A minibinder against a DNA ligase LigA-related protein

The starting design is a 72-residue helical binder set against a LigA-related protein from Pseudomonadaceae, possibly a single domain of it. All structures and binding effects described here come from prediction, not from laboratory tests.

Target: MTVPTMTINGHDIQGMPIRLLFVRYLMASFLYYQLDEASPWSDHEYDAACKRLYDEWGTFEHPHKVFADRDCLTAGSGYQIRYYPKITQSAALRWARGDT

Starting binder: SEEELLDELRNLGYEFGFSPSDVEGMIEKSNEESERELRRELKRYFSPSFVEKYFRFIRLVRRIRKLRRRAQ

Predicted structure:
């Protein structure tokens, strides 16, 4: 069975699955702080993501949480994150390009 | 087939919060990581079965990328 191509609203900060939001947060942080480039998220969307992730930090597991912690979310920025997995970087570059 | 592997990759990607478009981005670029070092770090925080699922995902990305490069 082929998994349907799901249209995921990457701008629905409050409604997307928390693991997807966390991945998008890392992708946006990589673009903003490592590359000094814009992401598809507005500043408002990024800040809202940080708030939701902070509030829900203990509710989900994700292997990439080892590179971040809750304190990254309170400053409203991911500038404290020092390493992004290569798969996160690759996905982020495609996202920034507008391919969905 | 590549199609079956891609479907498996998309399913695994979704479990880790990656969209199909994110997965395509991973296939497009080299994703070399030190598996030994990353596995050691992940084992400090996650169950062995969870860590193995993550690396099954990583290796599947590489496998599909390799298949596509050979088909060019």

The binder's F16, L42, F46, F50 and Y54 gather around target P63, while F18, M26, F57 and I58 meet target I87. Its D22 forms a salt bridge with target R24, and E28 pairs with target R94 and R97. Each trial alters the working design, initially this one.

The first trial combines E33P and F50M. Loop residue E33 hydrogen-bonds to target Y83 and the K86 backbone, and F50, in helix 4, touches target P63. Computationally, this binder fares far worse than the working design. It has no reliable pose. Proline cannot supply glutamate's hydrogen bonds, though the lost aromatic ring may also matter.

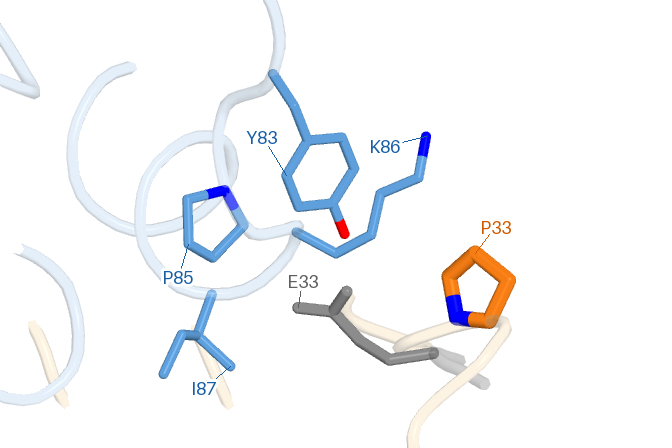
E33P beside target Y83, P85, K86 and I87, with the old side chain gray, the new orange and the target blue. Throughout, dashed lines are the polar contacts of just the one model drawn; the description keeps to bonds found in a majority of the models.

Next come E2M, at a helix 1 position without steady contact, and S19T, at a loop serine hydrogen-bonded to target R24. The pair is a predicted gain for binding and enters the working design. M2 makes no steady contact either, while T19 rests against target I8 and binder Y14 reaches target L20. Threonine's extra methyl plausibly suits that nonpolar neighbor, although neither change is tested alone.

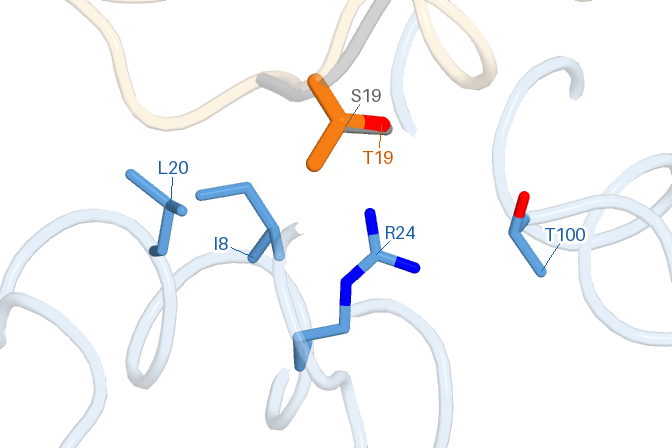
S19T with target I8, L20, R24 and T100.

F18V and E28W alter a loop ring lying against target V23, M27, H64 and I87, and the helix 2 glutamate paired with target R94 and R97. Modelled binding deteriorates sharply. No dependable pose emerges, perhaps because valine underfills the hydrophobic site, tryptophan forfeits the salt bridges, or both.

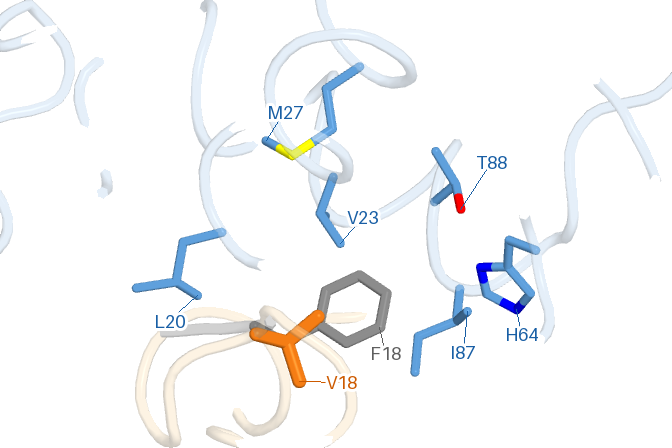
F18V among target L20, V23, M27, H64, I87 and T88.

G17I and T19W lie in the same loop, where G17 grazes target R19, L20 and V23, and T19 meets target I8. The computed result is far poorer than the working design. Its placement is uncertain, and the loop may lack room for so much bulk.

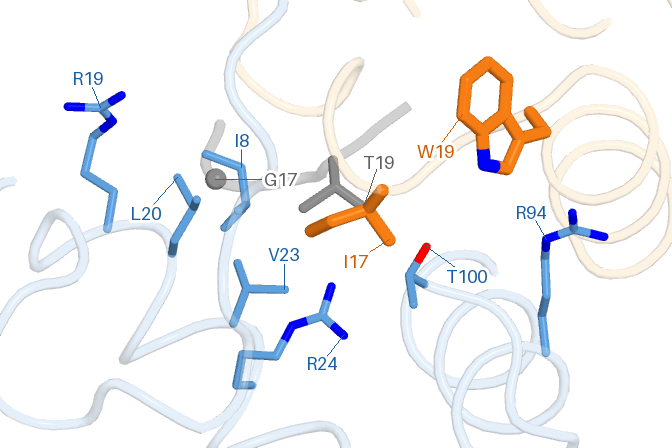
G17I and T19W, laid onto the earlier pose, near target I8, R19, L20, V23 and R24.

K29M and E32D change loop residues that respectively touch target S90 and L93 and brush target K86. The prediction is essentially unchanged, and neither is kept. Both replacements preserve those contacts, suggesting that position 29 does not need its charge.

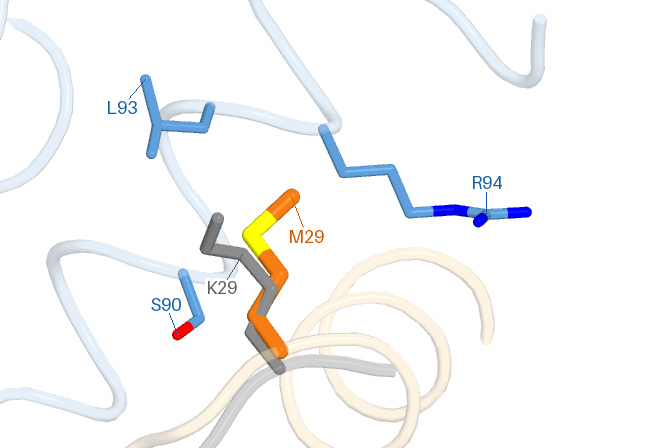
K29M beside target S90, L93 and R94.

S21E and N31I follow. In helix 2, S21 hydrogen-bonds to target R94 and touches T100, while loop residue N31 contacts target K86 and hydrogen-bonds to S90. Predicted binding falls steeply. E21 makes a salt bridge to R94 but loses serine's hydrogen bonds and the T100 contact, and I31 meets K86 and I87 without bonding to S90. The new charge pair apparently cannot offset the costs.

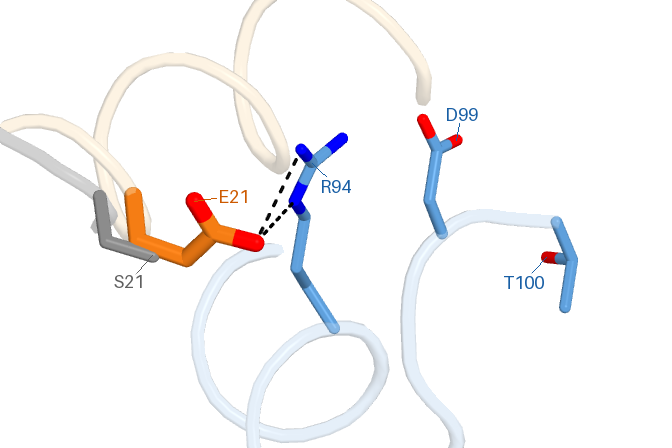
S21E with target R94, D99 and T100.

F16W and E33R replace the helix 1 ring on target P63, whose backbone bonds to target H62, and the glutamate held by target Y83 and K86. In the model, this binder compares very poorly with the working design. W16 retains its contacts, whereas R33 has no lasting partner. Reversing the charge beside a lysine is the likelier cause.

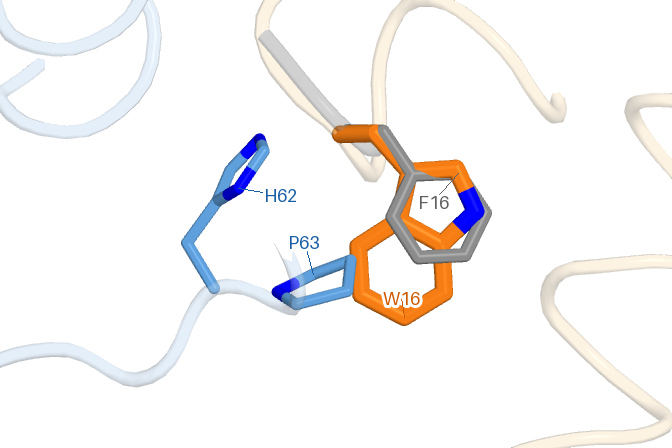
F16W beside target H62 and P63.

F16N and F46K both alter rings on target P63, with loop residue F46 also touching target E61 and H62. Together they are a large predicted loss. No credible pose remains, probably because polar side chains cover the proline poorly.

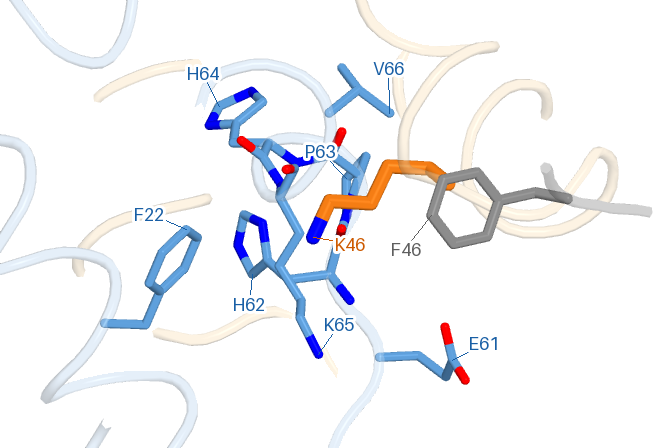
F46K, laid onto the earlier pose, near target E61, H62, P63 and V66.

F50W and I58L change helix 4 residues resting on target P63 and I87, respectively. Computed binding weakens greatly. Both contacts survive and W50 also reaches target R19, although binder Y14 leaves target L20. These contacts do not explain so large a drop.

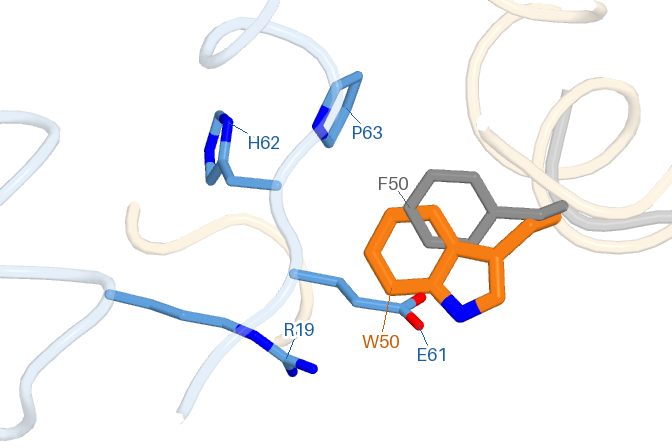
F50W with target R19, E61, H62 and P63.

N31S shortens the asparagine beside target K86 and S90, and L42E replaces a helix 3 leucine on target P63 and V66. The variant is predicted to bind far less well than the working design. It finds no settled pose, and the cost of burying a carboxylate in a nonpolar patch could explain why.

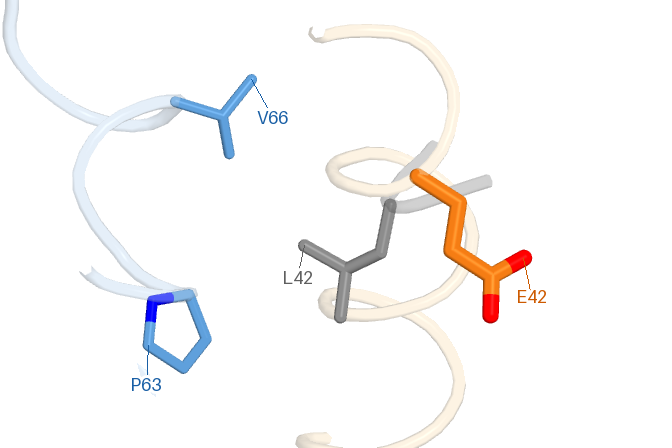
L42E beside target P63 and V66.

N31R lengthens that same side chain, while L38A trims the helix 3 leucine touching target F67. The modelled effect is a heavy loss. The pose becomes unreliable; arginine may repel target K86, or alanine may leave a gap.

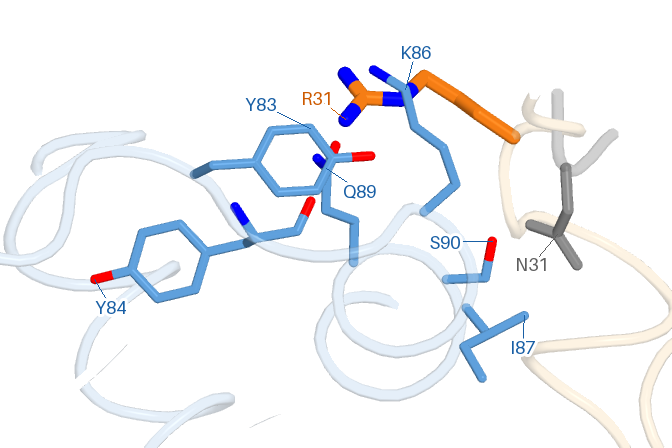
N31R, laid onto the earlier pose, near target Y83, K86, I87 and S90.

S21K and F50E replace the serine bonded to target R94 and a ring on target P63. Predicted binding drops sharply, and no trustworthy pose is found. Lysine would bring like charge toward R94, and glutamate would put charge against the proline, so either could be responsible.

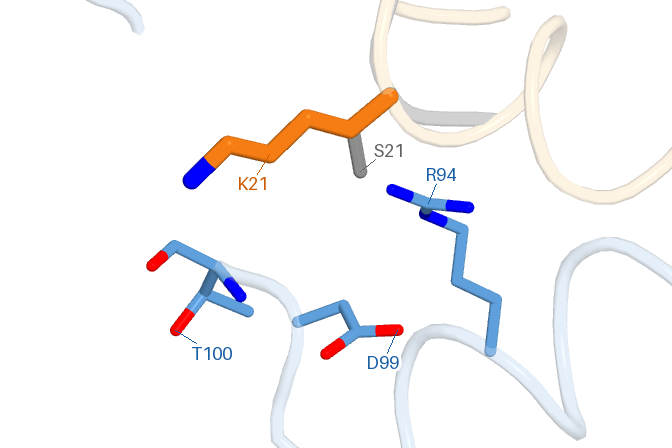
S21K with target R94, D99 and T100.

N11R alters a helix 1 asparagine that touches target T2 and V3 and bonds to the M1 and V3 backbone. Its companion, K29N, shortens the lysine on target S90 and L93. Computationally, this binder improves on the working design, and both changes are carried forward. R11 only skims V3, N29 keeps S90, and binder F46 gains target V66. With both changed residues touching less, the contacts offer no clear explanation.

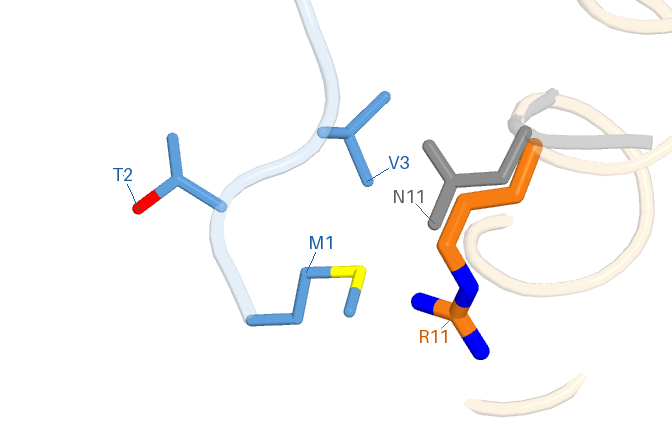
N11R beside target M1, T2 and V3.

R44K changes a helix 3 residue without a steady partner, and F46S removes the ring now on target P63 and V66. This is a major predicted setback. K44 reaches V66 and S46 touches target E61, but binder L42 leaves V66. Lost hydrophobic cover is a plausible cause.

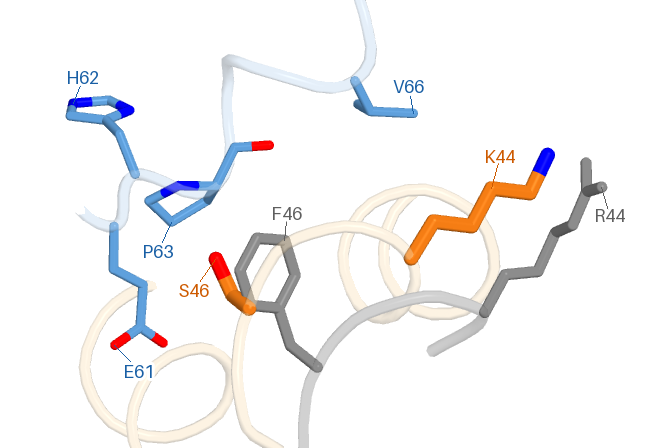
F46S and R44K with target E61, H62, P63 and V66.

N31L and E32P change loop neighbors that touch target K86, the latter only faintly. Modelled binding holds steady, and the working design stands. L31 meets target K86 and Q89, while P32 still just brushes K86. Position 31 therefore seems not to require a polar side chain.

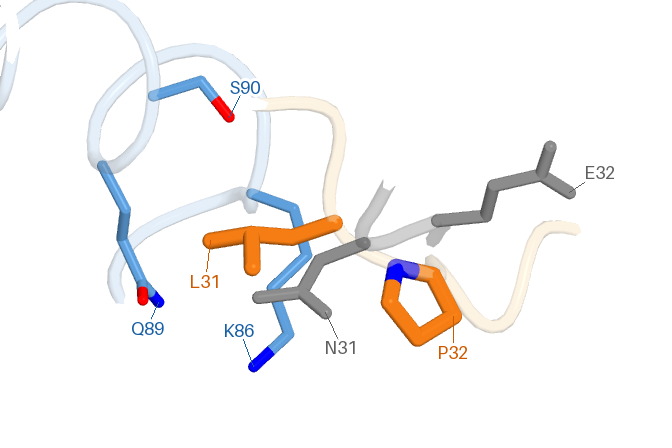
N31L and E32P near target K86, Q89 and S90.

E32P is then paired with F46S, altering the faint contact with target K86 and the ring on target P63 and V66. The computed comparison with the working design is unfavorable. P32 touches target I87, and S46 bonds to the target H62 backbone and keeps P63 but loses V66. Since E32P was tolerated alongside N31L, the missing ring is the likelier culprit.

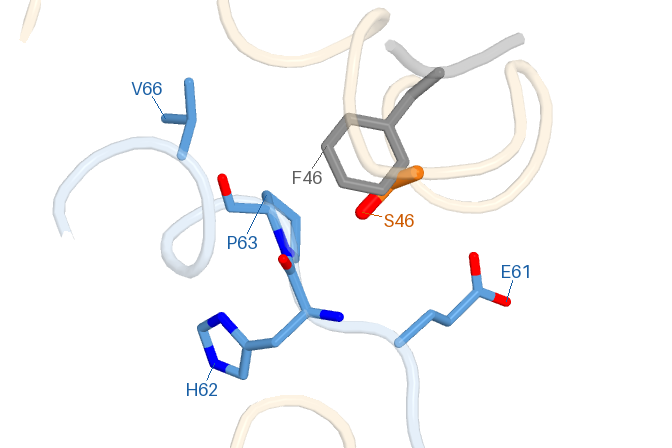
F46S beside target E61, H62, P63 and V66.

F16M and E33F replace a ring on target P63 and the glutamate bonded to target Y83 and the K86 and I87 backbone. The prediction is a severe loss, with no convincing pose. Phenylalanine cannot reproduce those hydrogen bonds, though M16 may share the blame.

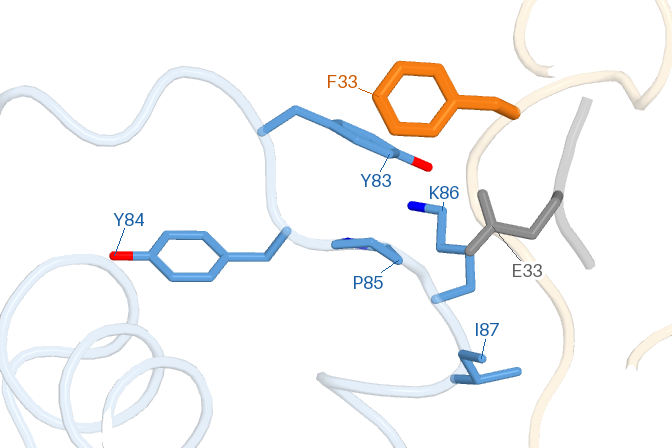
E33F, laid onto the earlier pose, near target Y83, P85, K86 and I87.

The best design overall carries E2M, N11R, S19T and K29N. It has a confidently modelled interface and is predicted to bind far better than the start.

Final binder: SMEELLDELRRLGYEFGFTPSDVEGMIENSNEESERELRRELKRYFSPSFVEKYFRFIRLVRRIRKLRRRAQ

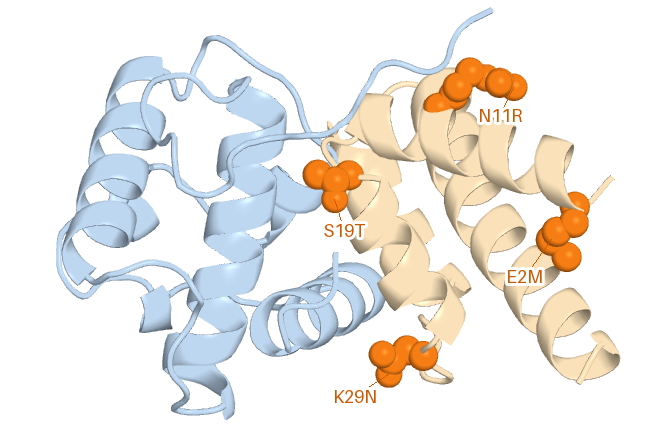
The final complex, with the target pale blue, the binder pale orange and side chains differing from the start as orange spheres.

Because changes came in pairs, single-position preferences remain inferences. The predictions favor hydrophobic cover for target P63, V66 and F67, supplied by phenylalanines at binder positions 16, 46 and 50, leucines at 38 and 42, and Y54. They likewise favor keeping F18, M26, F57 and I58 around target I87, with compact G17 and T19 in the nearby loop.

The favored polar contacts are binder S21 with target R94, D22 with target R24, E28 with target R94 and R97, and E33 with target Y83 and the K86 and I87 backbone. Binder positions 29 and 32 appear more forgiving, and 31 accepts leucine. The predictions argue against replacing E33, putting long charged side chains at 21, crowding positions 17 and 19, or introducing small or charged residues into the hydrophobic cover.